# A helical minibinder against a phosphoribosyltransferase domain

The starting design, an 82-residue minibinder, laid its second and third helices against a phosphoribosyltransferase domain-containing protein from Akkermansiaceae.

Target sequence: MSNTPLSFRQLYTPERIKAAVELTADRIVARMGDEHPIIALALLNGALWFAADLLRLLPPNYLLETARVSSYGNQLESSGEVRWLTPPPDCRGKRVLVLDDVLDSGHTLHHVCETLRRRGAHEVLTAVAVEKDIPREHCEHADFAALHCGERYLVGYGMDARGKYRNLPDICEL

Starting binder sequence: MSERERLREELLALLAEFERLRERFANGDPSQELLIEIFHVADRIFRVARRLYPDNDEEYERVAEPIYRLLRKVVKKYKEAQ

Binder helix 3 ran along the target helix bearing Arg16, Leu23 and Asp26. Helix 2 reached from the target's Ala30 and Arg27 to its His148 and Tyr12, and the intervening loop met target Arg152. All structures here were computed, as was every verdict on whether binding rose, fell or held; nothing was measured.

Each step made substitutions in the binder's parent sequence, the best design up to that point.

## Along the target helix, from Arg16 to Arg31

Step 1 combined Y68F and R72L, and predicted binding was essentially unchanged. Without its hydroxyl, binder residue 68 lost a hydrogen bond to the backbone of target Ala146, but the ring still lay against Arg16, Ala20 and Leu23 and added Ala19. The binder's Arg72 had only grazed the target, and leucine made no lasting contact. The hydrogen bond appeared dispensable, and the parent was kept.

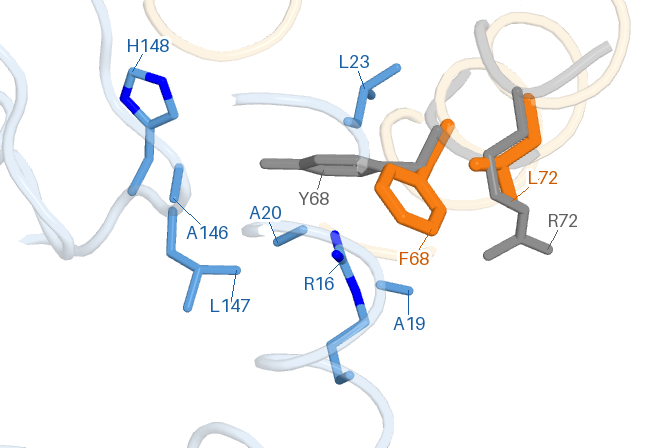
Y68F and R72L near target Arg16, Ala19, Leu23 and Ala146, with old side chains gray, new ones orange and target residues blue. Each close-up shows one of several predicted models, with close polar atoms joined by dashes; a bond that most other predictions lack is treated as absent in the text.

In step 2, Q32R with A64K ranked about level with the parent and was not retained. The binder's Gln32 had hydrogen-bonded to the backbone of target Ala30, and the longer arginine reached that of Arg31 too. Binder Lys64 merely brushed Tyr12 and Leu147, much as alanine had brushed Arg16.

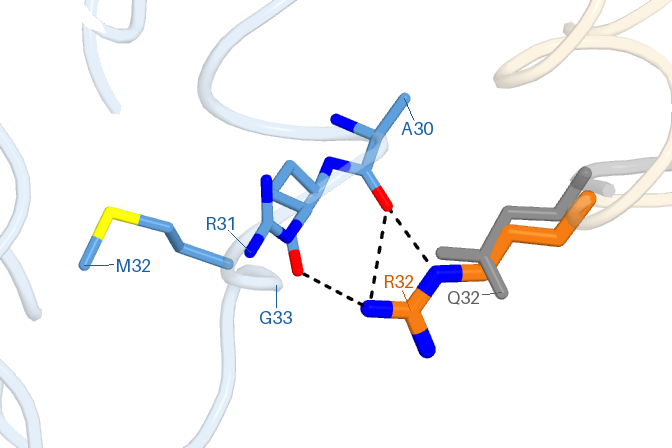
Q32R beside target Ala30 and Arg31.

Step 3 paired Q32R with V75S, and predicted affinity rose. Binder Arg32 again bonded to both backbone positions. Valine at 75 had simply rested against target Asp26, whereas serine added a hydrogen bond, a natural match for a carboxylate. Comparison with step 2 pointed toward the serine, although Lys64 could have masked a benefit from Arg32 there. Both substitutions entered the parent sequence.

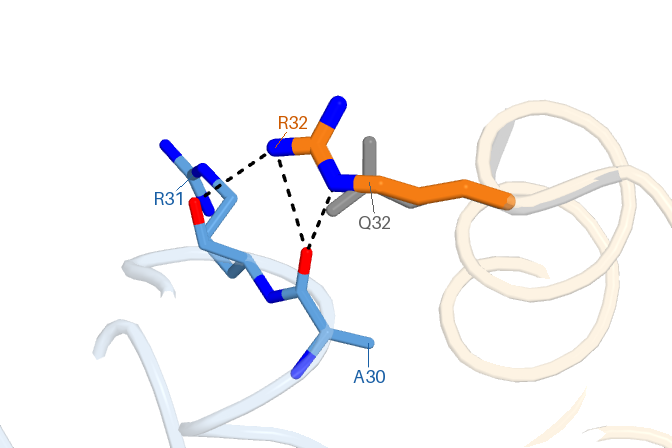
Q32R with target Ala30 and Arg31.

With F39H and Y60F in step 4, the modelled interaction got weaker. Binder His39 touched target Leu23 and Arg27 as phenylalanine had, but a smaller, more polar ring may have suited that leucine less well. Residue 60 met the target only lightly with either side chain. Binder Asp55 also lost its bonds to Arg152, so the cause remained ambiguous. The pair was dropped.

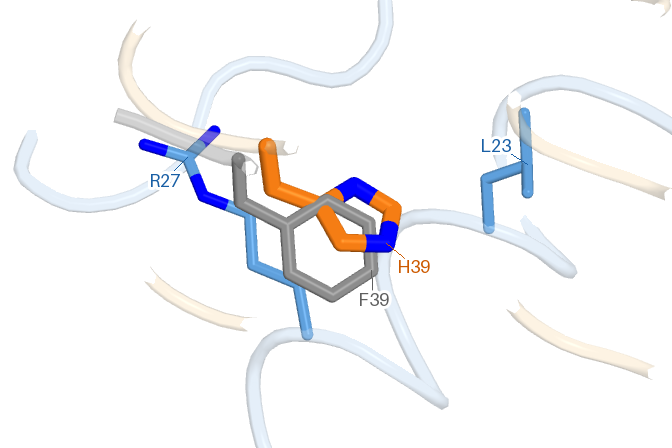
F39H against target Leu23 and Arg27.

Step 5 introduced A64Y and L71A, and the design was predicted to bind better. Binder Tyr64 lay against target Arg16, which alanine had scarcely reached; an aromatic ring offers a broad face to arginine's long chain and flat, charged tip. Ala71 kept contact with target Leu23, while binder Leu35 and Phe39 gained contact with Ala30. The smaller side chain may have let the helices settle differently, though neither substitution was tested alone. Both were carried forward.

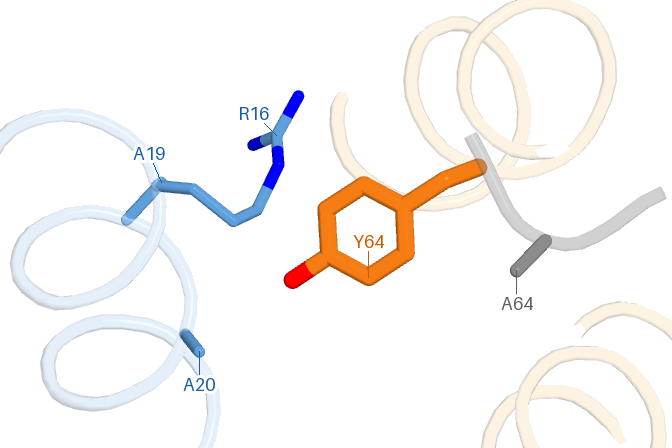
A64Y beside target Arg16, Ala19 and Ala20.

Step 6 changed the same positions with Y64L and A71G, and predicted affinity fell sharply. Binder Leu64 made no sustained contact in place of the ring on Arg16, and Gly71 only skimmed Leu23. Glycine also tends to destabilize helices, so either substitution could have been costly. The parent stood.

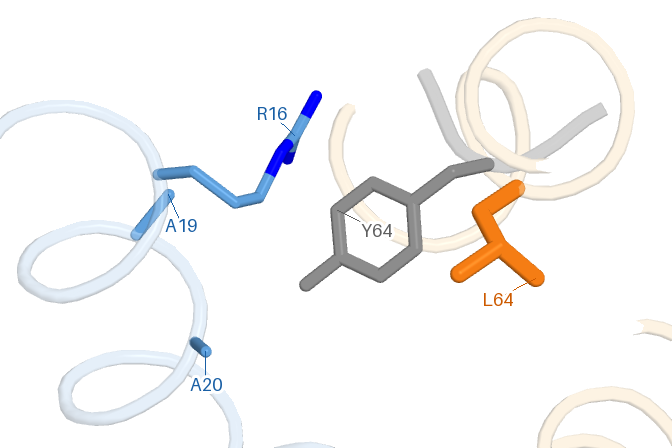
Y64L near target Arg16, Ala19 and Ala20.

After R4K and Y68L in step 7, predicted binding held roughly steady, and neither was adopted. Binder residue 4, on helix 1, had no stable target contact in either form. In this parent, Tyr68 hydrogen-bonded to target Glu22; leucine gave that up but still covered Ala19 and Leu23 and touched Arg16. As in step 1, nonpolar contact seemed sufficient here.

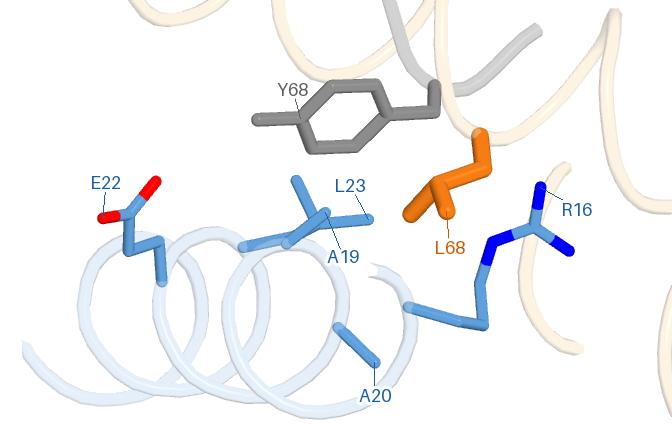
Y68L among target Arg16, Ala19, Glu22 and Leu23.

## The patch around Tyr12, Asp133 and His148

Step 8, F46H with R47K, ranked about the same as the parent, which stayed in place. Binder residue 46 traded target Leu23 for Leu147 and His148. Lys47 kept arginine's contact with His148, lost His141 and formed a salt bridge with Asp133. The gains and losses may have balanced, with the positive charge preserved.

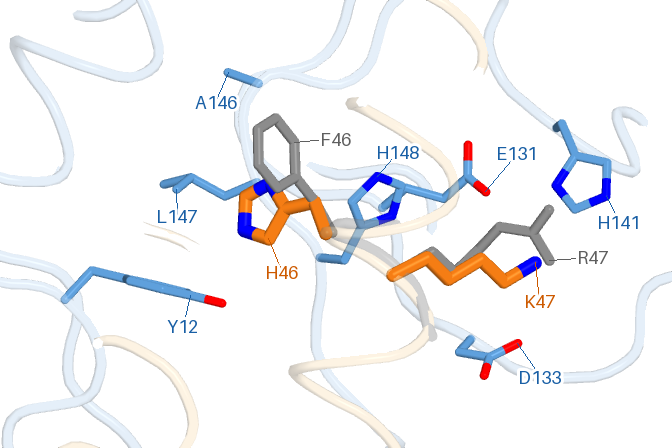
R47K and F46H near target Asp133, His141, Leu147 and His148.

R50I joined Y68L in step 9, leaving predicted affinity about where it was. The binder's Arg50 had touched and hydrogen-bonded to target Tyr12; isoleucine instead nestled against Asp133, His148 and Cys149. Binder Asn56 picked up a hydrogen bond to Tyr12, perhaps compensating, and Leu68 again covered Ala19 and Leu23. The parent was retained.

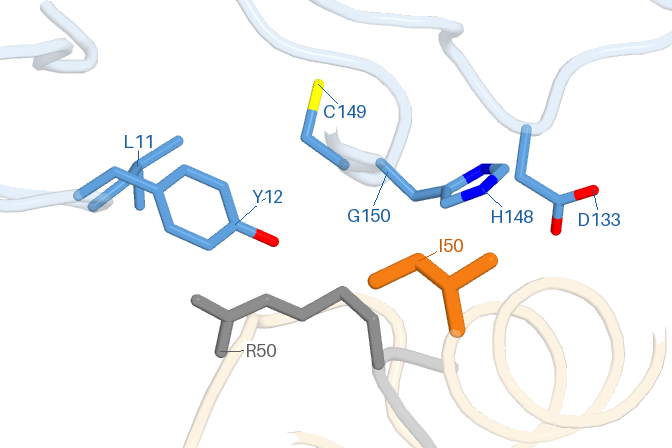
R50I beside target Tyr12, Asp133, His148 and Cys149.

## Arg16 and the surface around Leu23

Step 10 made Y60V and E61M, and predicted binding was greatly reduced. Binder Tyr60 now lay against target Tyr12, a contact the shorter valine lost. Met61 still touched target Arg16 but, being uncharged, could not reproduce glutamate's salt bridge. Either loss could have accounted for the drop, and both substitutions were discarded.

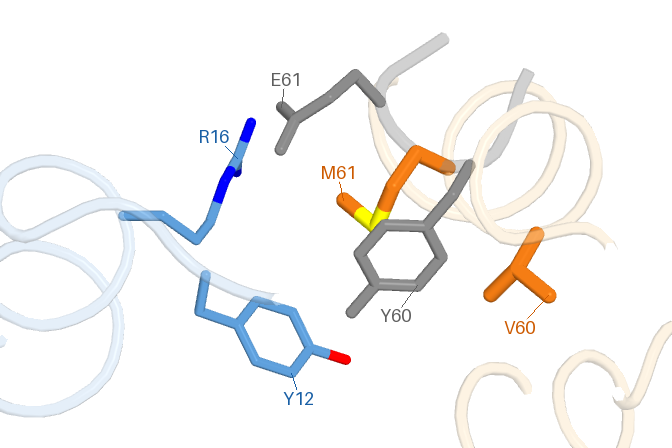
E61M and Y60V with target Tyr12 and Arg16.

The design from step 11, carrying Y64E and S75H, ranked far lower and was set aside. Binder Glu64 replaced the ring contact with a salt bridge to target Arg16, while His75 kept serine's hydrogen bond to Asp26. The contacts alone did not explain so large a fall. Binder Glu61 and Glu65 already paired with Arg16 in the parent, so another acid may have added little beyond repulsion; histidine's bulk was also a possible cost.

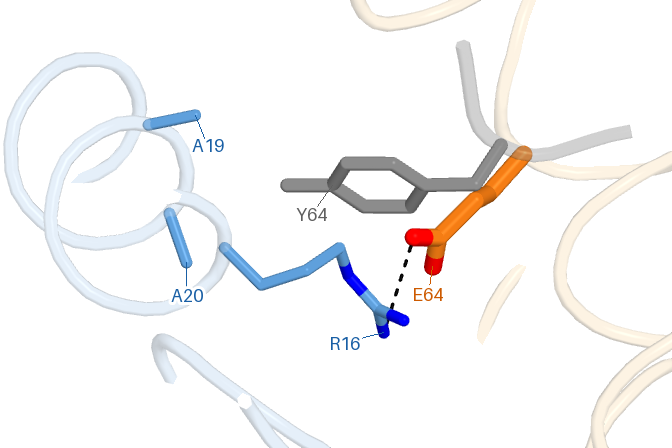
Y64E facing target Arg16, Ala19 and Ala20.

Step 12 brought F46Q and A71W, and the modelled interaction got much weaker. Binder Gln46 touched target His148 instead of Leu23, a shift similar to the one tolerated in step 8. Trp71 spanned Leu23 and Arg27, while binder Phe39 lost Leu23 and Arg32 lost its bond to Arg31. The large ring may have crowded its neighbors out of place, though its effect was not isolated. The pair was rejected.

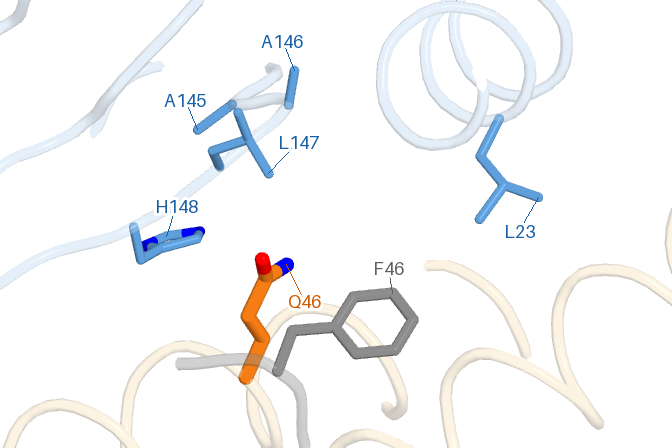
F46Q near target Leu23, Leu147 and His148.

## Charged residues at the margins

R47F and R72F, in step 13, were predicted to bind far worse and were not kept. Binder Phe47 retained target His141 and His148 but brought an uncharged ring against Asp133. Arg72, marginal in the starting design, now formed salt bridges with target Glu22 and Asp26, and phenylalanine lost them. That change of context might explain why replacing it had been tolerated in step 1, although Phe47 could also have been responsible.

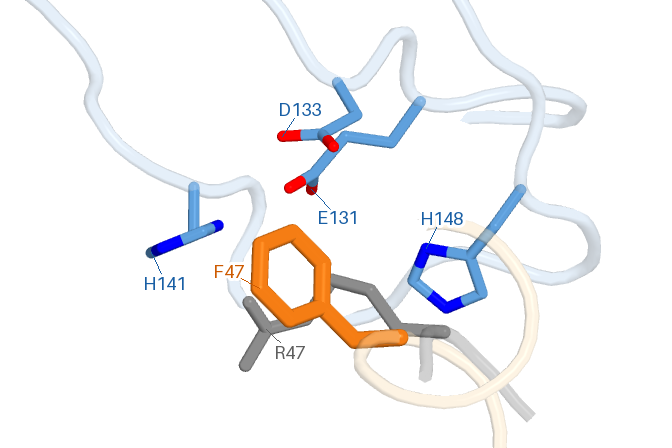
R47F among target Glu131, Asp133, His141 and His148.

In step 14, D55F with Y64L caused a steep fall in predicted affinity, so the parent remained. Asp55, in the binder loop, had formed a salt bridge with target Arg152 despite sitting near the like-charged Glu173; phenylalanine hardly reached the target. Leu64 again lost hold of Arg16. Its presence in both steps 6 and 14 cast suspicion on it, without clearing its partners.

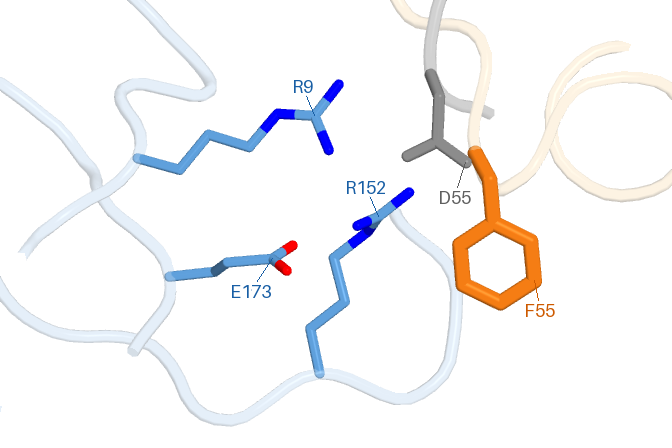
D55F near target Arg9, Arg152 and Glu173.

Step 15 tried R51L and Y64D, and the design ranked lower and was dropped. Binder Leu51 stayed against target Asp133 but lost arginine's salt bridge. Asp64 paired with Arg16 while binder Glu65 lost its own bridge to that residue, suggesting that the acids competed for one partner.

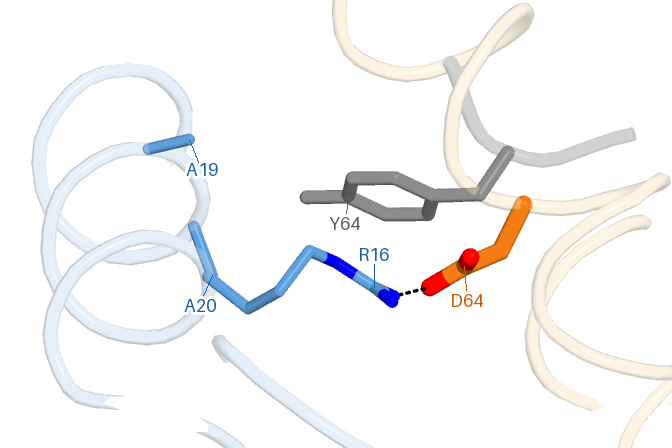
Y64D beside target Arg16, Ala19 and Ala20.

## The whole interface

The best design came from step 5 and carried Q32R, A64Y, L71A and V75S. It ranked far above the starting design, and its interface was predicted with confidence.

Final binder sequence: MSERERLREELLALLAEFERLRERFANGDPSRELLIEIFHVADRIFRVARRLYPDNDEEYERVYEPIYRLARKVSKKYKEAQ

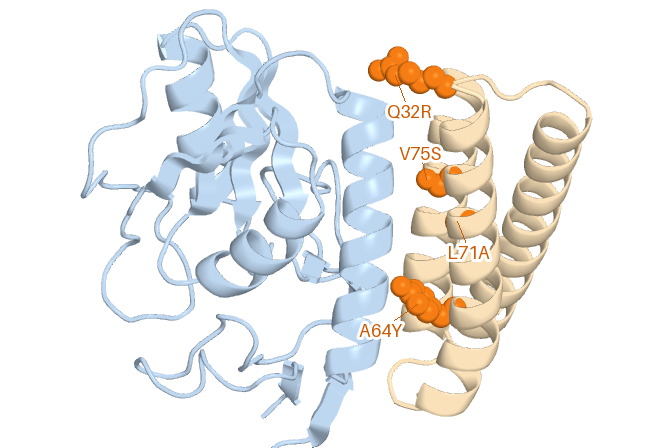
The final complex, with the target pale blue, the binder pale orange and side chains that differ from the start as orange spheres.

Because substitutions came in pairs, preferences at single positions remained inferences. The predictions favored nonpolar cover for target Leu23 from binder Phe39, a small Ala71 and residue 68, where tyrosine, phenylalanine and leucine all served. They favored Tyr64 against target Arg16 and Tyr60 against Tyr12, with Ser75 bonding to Asp26 and Arg32 to the backbone of Ala30 and Arg31.

Around this core, the favored designs kept complementary charges: binder Glu61 for target Arg16, Asp55 for Arg152, Arg51 for Asp133, and Arg72 for Glu22 and Asp26. Binder position 46 tolerated histidine, 47 lysine and 50 isoleucine. The predictions argued against designs with leucine or an acid at 64, glycine or tryptophan at 71, histidine at 39 or 75, or nonpolar replacements for those salt-bridging residues.